# Swapping residues in a minibinder against an F420-dependent oxidoreductase

The surface covered by this binder combined strands, short helical stretches and loops, with exposed aromatic side chains lying near a polar, positively charged patch. It belonged to a TIGR03618 family F420-dependent PPOX class oxidoreductase from an Actinomycetes bacterium.

Target sequence: MSVMSSTNEKFLAILQGPYTGVLTTLFADGSPQSTPVWFLLDGDDVLFSTTAGAQKLRNIMGDGRATFAVYDPADDMSYVEVRGAIKISEDPTADTRDRIVQKHGYVDGSAFDAQGTQRFTLRLTPTKIIGR

Starting binder, 75 residues: SYIEEFFKKYPDPLKNIEKKLEDEMKTKSPEDRKKIEERKEKNLEELLRVVETNPDDDDLIFMHLPKLSDAGRGV

Co-folded model of the target and the binder:
């Protein structure tokens, strides 16, 4: 049984919302980097889309541990934190990018990437989900 | 500068957004066109601050380009 499949209904609603969250990854020396991200709940995992050359991608290549946090924008006392590990996969058609922008009400994510952008999927598999 | 590099890297998204907003404004009152231009300017200023302070984060730039494209939403 996955951590996500047993999670609180309120937390799932936040994870399905078209919100901006924060992903924290680790530099080689173990220090954290936090950046705002869009995201997508996909089955039991949380997906992100990032580009070649991104520091967060380099961080994950060295250490896959990560945390993801997101507030409910209607109630800043409500939030979810997902702790786990990220696996990287190539995304040559930028499918994850486009699924994410569709959640935010846009049709075509390629309109907002620089020419020649190479996209990667970051798949966070939860080991723990916390929230209020 | 980071801003100069940004304009070299993103000429097509910026051109397409400008064309979209110009087309939307053709059917708007002068007052509504002014409102759209003010939102575009504000959102562009925010984007350029992001570029200056986060030059390595193309994902953050990616998240701000739709805001610029949406300057006419609801007008």

The binder's third helix lay across the target's Pro36, Trp38, Tyr106 and Phe112 and reached Lys56 and Arg119, while its first helix met target residues Ala111 to Ala114. All structures and effects here came from a prediction model's assessment of the interface, not from measurement. Each step was compared with the baseline, the best design up to then, and every swap was in the binder.

## Step 1: Tyr10Asp + Ser69Glu

Tyr10, in the first helix, rested against the target's Asp113 and Ala114, and Ser69, in the third, touched its Phe112. The pair ranked far worse, and the model could not place the binder reliably. Putting carboxylates beside an aspartate and an aromatic ring was plausibly costly, though either swap could have been responsible.

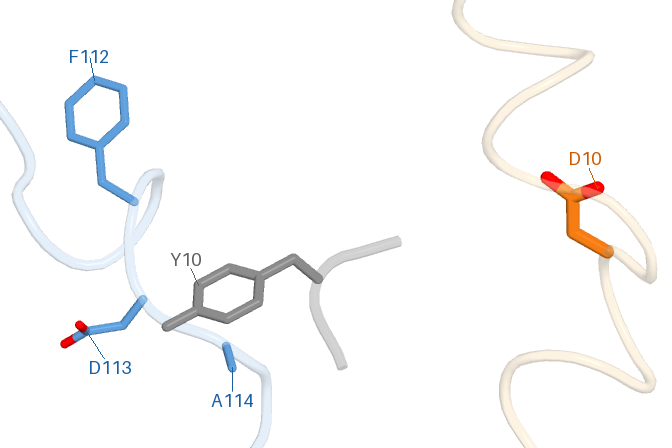
Tyr10Asp laid onto the earlier pose near target Phe112, Asp113 and Ala114, with the old side chain gray, the new one orange and target residues blue. Dashes in these pictures mark polar contacts in a single prediction; the text follows the consensus of the predictions, so the two can differ.

## Step 2: Asp57Glu + Leu65Gln

Asp57, in a binder loop, formed a salt bridge with the target's Lys56, and Leu65, in the third helix, leaned on its Phe112. Predicted binding was greatly reduced, with no dependable pose. Glutamate kept the charge but altered its reach, while glutamine put a polar amide at a hydrophobic contact, so both were possible causes.

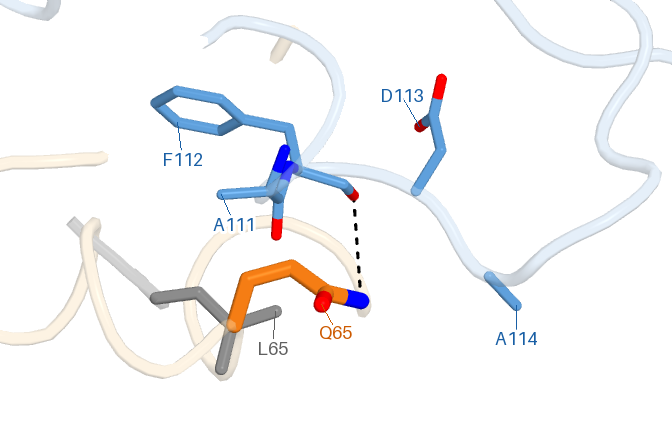
Leu65Gln beside target Ala111, Phe112, Asp113 and Ala114.

## Step 3: Pro13Asn + Asp70Ala

Pro13, in the first helix, touched the target's Ala111, and Asp70, in the third, hydrogen-bonded to its Tyr106. This variant underperformed badly in silico. Its placement was too uncertain to read contacts from. Alanine could not have kept the side-chain hydrogen bond, but that alone did not establish the cause.

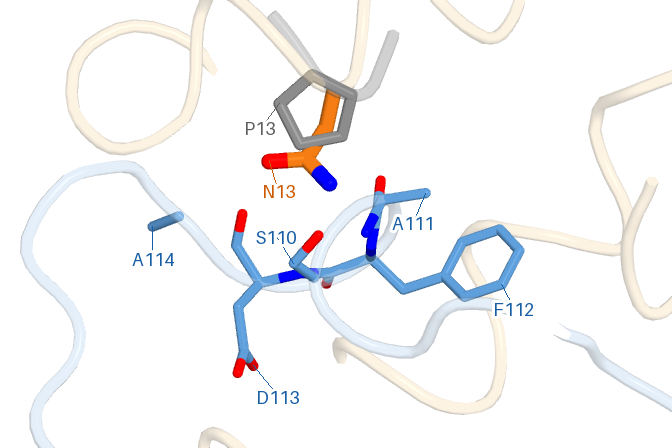
Pro13Asn laid onto the earlier pose, near target residues Ser110 to Ala114.

## Step 4: Tyr10Thr + Asp12Leu + Pro13Ile

In the first helix, Tyr10 contacted the target's Asp113 and Ala114, Asp12 grazed its Gln115, and Pro13 met its Ala111. The combination was computed to be strongly unfavorable, and no clear binding mode emerged. Losing the tyrosine ring and adding two beta-branched residues may have disturbed this part of the helix.

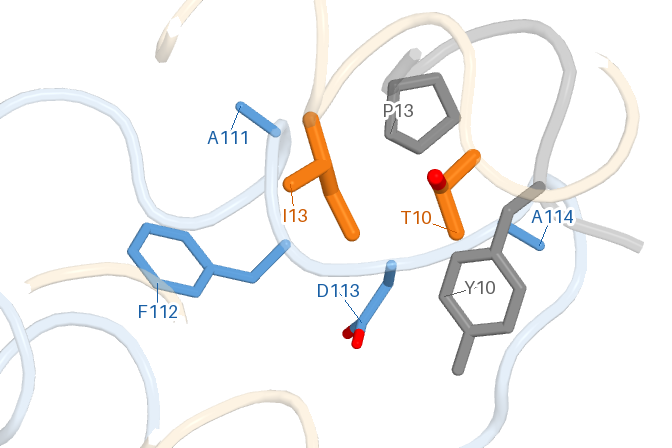
Pro13Ile and Tyr10Thr beside target residues Ala111 to Ala114.

## Step 5: Pro66Ala + Gly72Ser

Pro66 sat within the third helix, against the target's Trp38, Tyr106 and Phe112, while Gly72 had no lasting contact. The modelled interaction got much stronger, and this became the baseline.

Ala66 kept those aromatic neighbors and added a hydrogen bond from its backbone to the target's Tyr106. Binder Asp58 gained a hydrogen bond to target Thr51, binder Met63 lost touch with target Thr20, and Ser72 stayed off the interface. Replacing proline and glycine probably made the helix more regular while keeping position 66 compact, although the two effects were not separated.

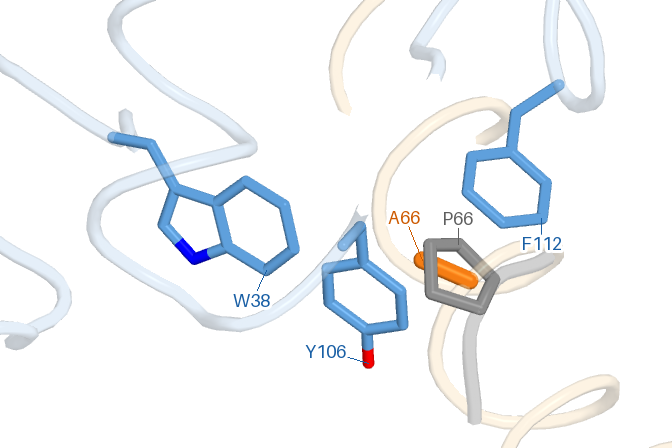
Pro66Ala among target Trp38, Tyr106 and Phe112.

## Step 6: Pro13Asn + Asp58Asn

Pro13 now only brushed the target's Ala111 and Asp113, and Asp58, in the third helix, hydrogen-bonded to its Thr51. Predicted binding improved, and both swaps were carried forward.

Asn13 hydrogen-bonded to the backbone of target Ala111 and Asp113, and Asn58 kept the Thr51 bond. Binder Lys9 traded its contact with target Ala114 for a backbone-to-backbone bond with target Gln115, which binder Pro11 also reached. Binder Arg73 bonded to the backbone of target His104. An amide suits exposed backbone, yet Pro13Asn had also been in the poorly ranked step 3, so any benefit apparently depended on the accompanying residues.

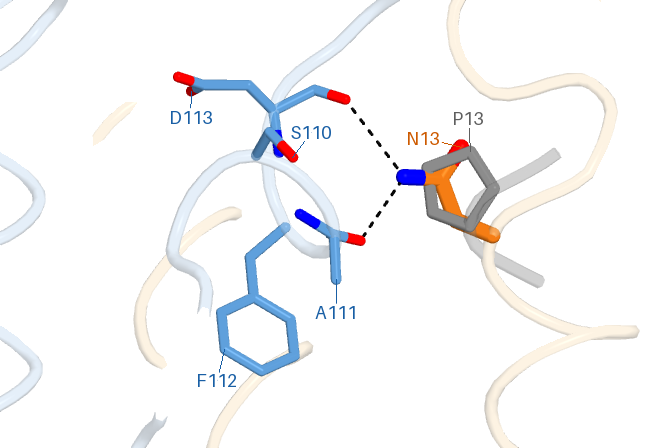
Pro13Asn beside target Ser110, Ala111, Phe112 and Asp113.

## Step 7: Tyr10Trp + Phe62Asp + Ala66Lys

Tyr10 lay against the target's Asp113 and Ala114. Phe62, in the third helix, occupied a pocket formed by target Trp38, Arg97, Val101, Gly109, Phe112 and Asp113, and Ala66 sat among the target's aromatic rings. The variant ranked far worse and lacked a trustworthy pose. Burying charges at two largely nonpolar sites was a likely cause, though the bulkier Trp10 may have contributed.

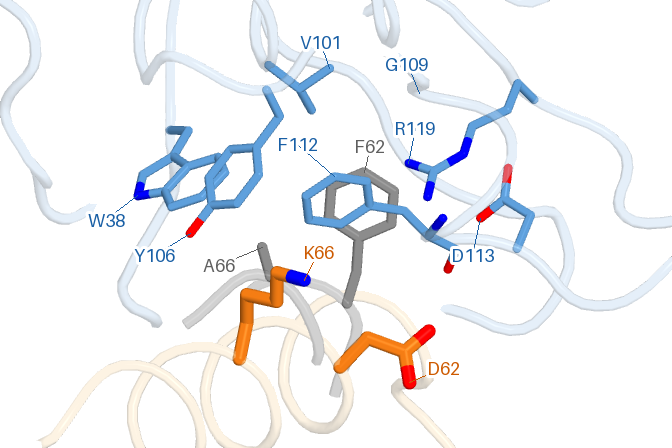
Phe62Asp and Ala66Lys with target residues including Trp38, Val101, Tyr106 and Phe112.

## Step 8: Glu24Val + Thr27Lys

Neither Glu24 nor Thr27, both in the first helix, made regular contact with the target. The modelled interaction got weaker.

The new side chains also stayed clear, but the start of the helix shifted its contacts. Binder Asn13 lost both hydrogen bonds to the target backbone and Pro11 moved from target Gln115 to Ala111, while binder Lys9 and Tyr10 picked up target Ala114 and Phe112, respectively. An indirect effect on how the helix sat seemed likely.

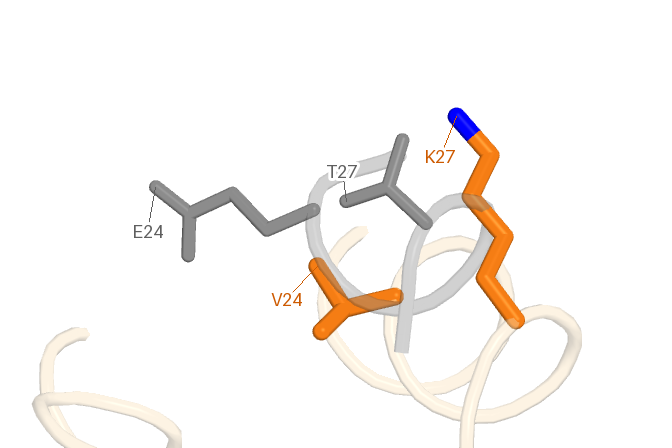
Glu24Val and Thr27Lys, with no target residue near enough to draw.

## Step 9: Phe7Tyr + Thr27Lys

Phe7 and Thr27 were both first-helix positions off the interface. Predicted binding was essentially unchanged, so the baseline stayed. Neither replacement engaged the target. The tolerance of Thr27Lys here suggested that Glu24Val, or its pairing with the lysine, lay behind the loss in step 8.

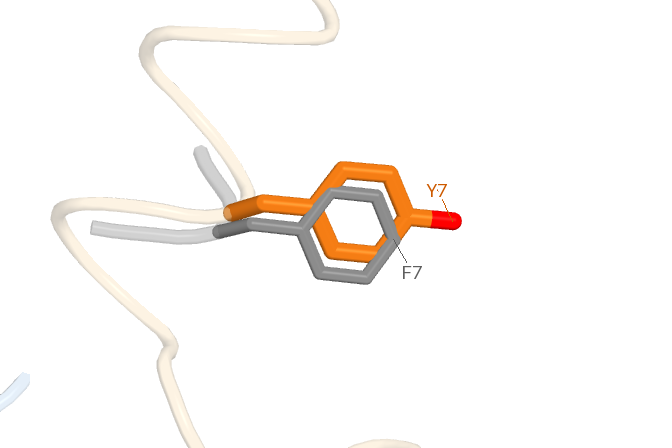
Phe7Tyr, with no target residue within drawing distance.

## Step 10: Lys15Glu + Arg49Asp

The binder's Lys15, in the first helix, and Arg49, in the second, had no persistent target partners. Reversing both charges was computed to be unfavorable. The new residues made no contacts either, but binder Pro11, Ile17 and Phe62 lost touch with target Gln115, Phe112 and Trp38, respectively. Altered electrostatics within the binder may have shifted its helices, though the contacts revealed no direct cause.

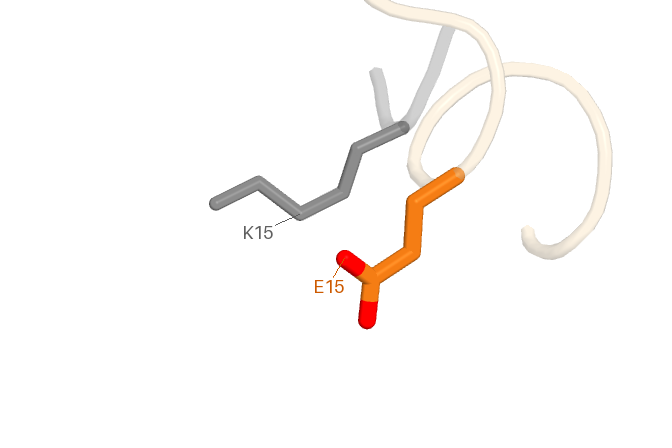
Lys15Glu, with no target residue close enough to show.

## Step 11: Phe7Tyr + Pro11Lys + Asp70Ala

Phe7 was off the interface, Pro11 touched the target's Gln115, and Asp70 lay against its Tyr106, by now without the original hydrogen bond. This variant outperformed the baseline in silico and replaced it, with all three swaps kept.

Ala70 still touched target Tyr106, whereas Tyr7 and Lys11 made no stable contacts. Binder Lys9 gave up its bond to target Gln115 and returned to Ala114, and binder Tyr10 lost target Asp113. These changes did not obviously explain the gain, but alanine favors helices and may suit an aromatic neighbor better than an unpaired carboxylate. Both swaps from step 3 were now in the baseline, showing how much their setting mattered.

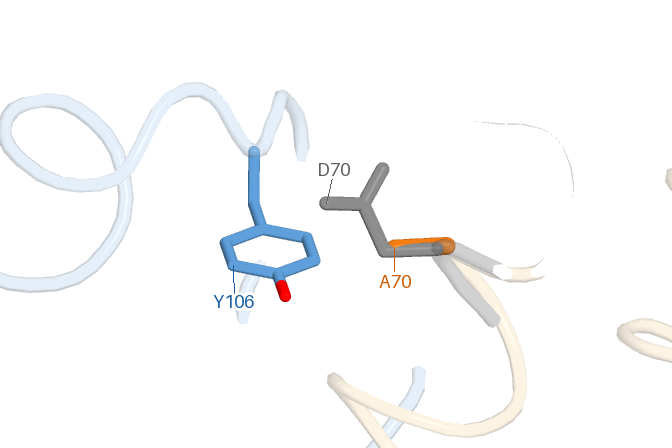
Asp70Ala next to target Tyr106.

## Step 12: Leu60Gln + Leu65Gln + Ser69Asn

Along the third helix, Leu60 rested on the target's Pro36, and Leu65 and Ser69 on its Phe112. The trio ranked worse. All three amides kept those neighbors, and Gln65 even added a hydrogen bond to the backbone of target Phe112. That bond probably did not repay the loss of hydrophobic side chains against nonpolar rings.

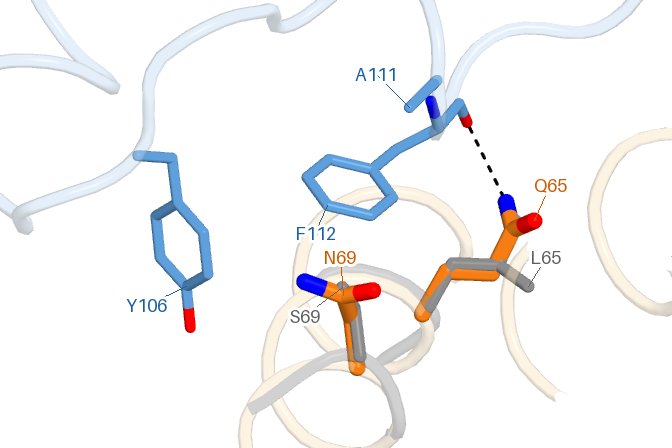
Leu65Gln and Ser69Asn near target Tyr106, Ala111 and Phe112.

## Step 13: Tyr10Phe + Phe62Tyr + Arg73Tyr

Tyr10 touched the target's Ala114, Phe62 filled the pocket, and Arg73, in the binder's closing loop, hydrogen-bonded to the backbone of target His104 and Gly105. Predicted binding fell sharply, and the model settled on no reliable arrangement. The pocket may have lacked room for an added hydroxyl, but the loss of the arginine or the change at position 10 could also have mattered.

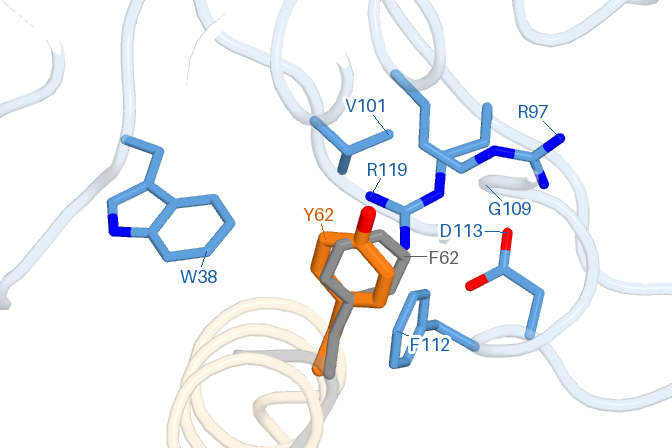
Phe62Tyr amid target residues including Trp38, Arg97, Val101 and Phe112.

## Step 14: Leu60Arg + Met63Asn

Leu60 contacted the target's Pro36, and Met63, about a helical turn along, covered its Pro36, Val37 and Trp38. The modelled interaction got much weaker. Neither Arg60 nor Asn63 held on to the target. As in step 12, polar replacements seemed a poor match for this hydrophobic stretch.

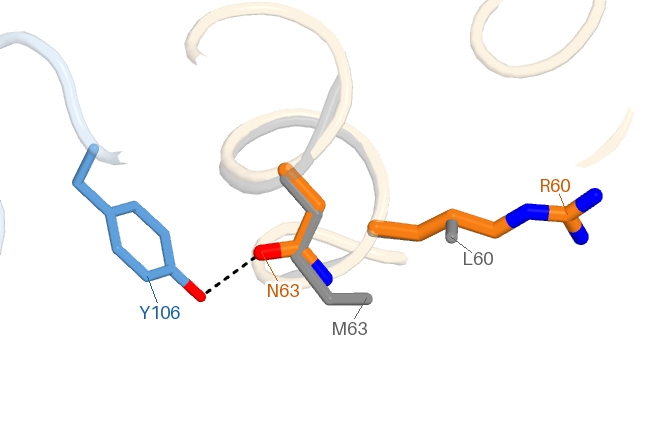
Met63Asn and Leu60Arg, with the old binder laid onto the new pose and target Tyr106 drawn.

## Step 15: Asp59Asn + Ala66Lys

Asp59, early in the third helix, formed salt bridges with the target's Lys56 and Arg119 and hydrogen-bonded to its Thr50. Ala66 nestled against target Trp38, Tyr106 and Phe112. The pair was computed to be highly unfavorable, leaving the pose unresolved. Asparagine removed the charge needed for salt bridges, while lysine probably crowded the aromatic site. Either could have sufficed.

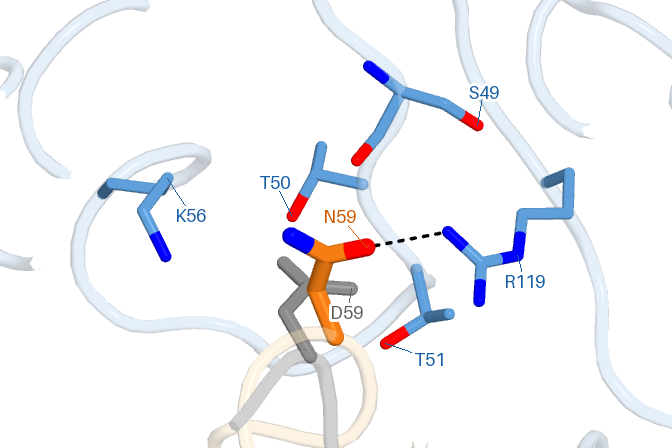
Asp59Asn near target Ser49, Thr50, Thr51, Lys56 and Arg119.

## Step 16: Asp59Tyr + Ala66Tyr

The same binder positions were changed, Asp59 at the target's Lys56 and Arg119, and Ala66 among its aromatic rings. This version underperformed heavily in silico, again without a credible placement. Lost charge pairing and excess bulk were both plausible reasons. Because position 66 changed whenever Asp59 did, the aspartate's own contribution remained an inference.

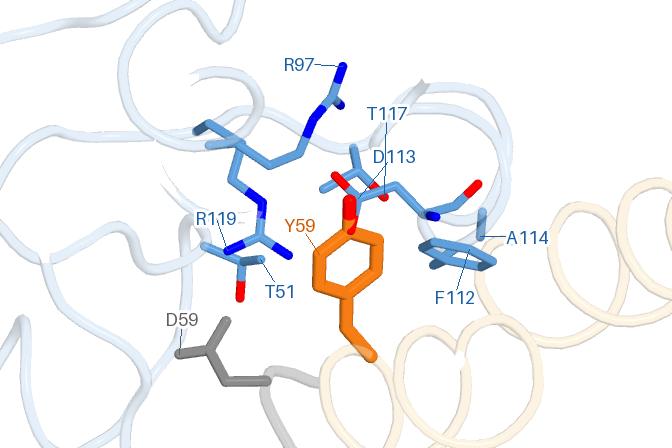
Asp59Tyr laid onto the earlier pose, with target residues including Thr51, Arg97 and Arg119.

## Step 17: Phe62Trp + Ala70Trp + Arg73Trp

Phe62 sat in the target's pocket, Ala70 touched its Tyr106, and Arg73 bonded to the backbone of its His104 and Gly105. The triple swap ranked far worse.

Trp62 stayed in the pocket and hydrogen-bonded to the backbone of target Gly109, and Trp70 reached target Trp38 and His104 as well as Tyr106. However, Trp73 only skimmed target Gly105 and Tyr106, and binder Asn58 lost its bond to target Thr51. The large rings may have nudged the helix out of position, with the added contact failing to offset the lost hydrogen bonds.

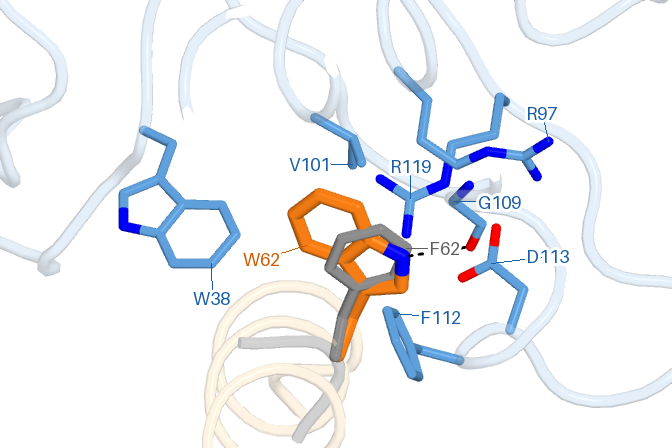
Phe62Trp surrounded by target residues including Trp38, Val101, Gly109 and Phe112.

## Step 18: Arg49Asp + Ser69Ala

The binder's Arg49 was away from the interface, and its Ser69 touched the target's Phe112. The variant ranked about level with the baseline and was not kept. Ala69 preserved the contact, suggesting that the hydroxyl was dispensable. Asp49 stayed clear of the target, and its tolerance here pointed to Lys15Glu, or the double charge reversal, as the problem in step 10.

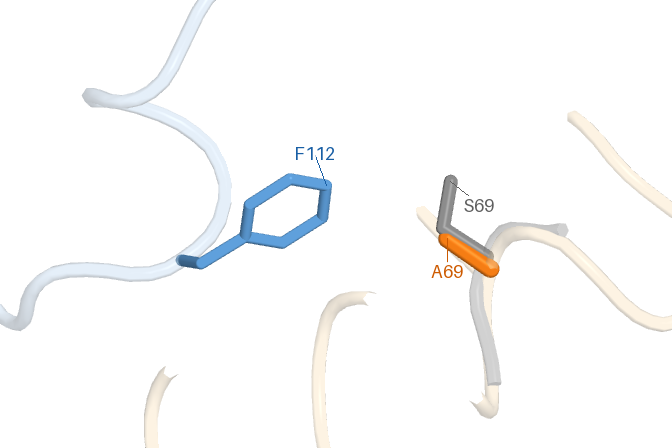
Ser69Ala against target Phe112.

## The final design

The best design was the one from step 11, carrying Phe7Tyr + Pro11Lys + Pro13Asn + Asp58Asn + Pro66Ala + Asp70Ala + Gly72Ser. It ranked far better than the start, and its interface was predicted with confidence.

Final sequence: SYIEEFYKKYKDNLKNIEKKLEDEMKTKSPEDRKKIEERKEKNLEELLRVVETNPDDNDLIFMHLAKLSAASRGV

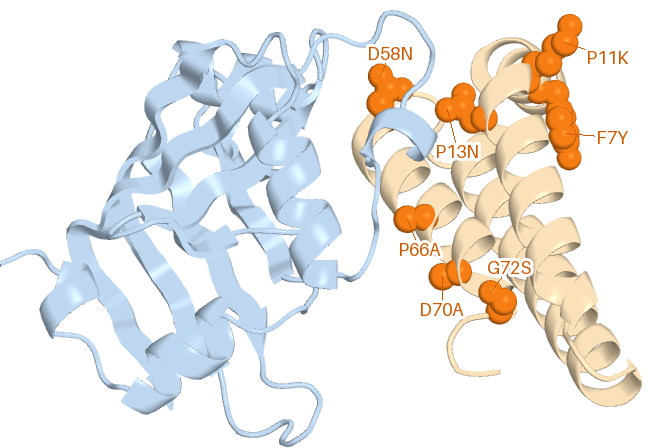
The whole final complex, with the target pale blue, the binder pale orange and the side chains that differ from the start as orange spheres.

## What this target wants from a binder

The predictions favored a third helix with a closely fitted hydrophobic face. On the binder, that meant phenylalanine at 62 in the pocket, Leu60 and Met63 over the target's Pro36 to Trp38, and Leu65 on its Phe112. Small residues suited the positions beside the target's aromatic rings: alanine at 66 and 70, and serine or alanine at 69.

Around that core, the favored binder placed Asp59 against the target's Lys56 and Arg119, Asn58 at its Thr51, and Asn13 and Arg73 along its exposed backbone. Binder Lys9 and Tyr10 covered target Ala114, and binder Ile17 added to the contact with target Phe112.

Variants ranked lower when they made the hydrophobic face polar, put larger side chains at 62 or 66, or replaced Asp59, Tyr10 or Arg73. Since swaps always came in groups, these are patterns rather than isolated effects. The predictions also favored replacing helical prolines in the right setting, and gave no reason to assume that an extra contact would help or that a distant swap would be harmless.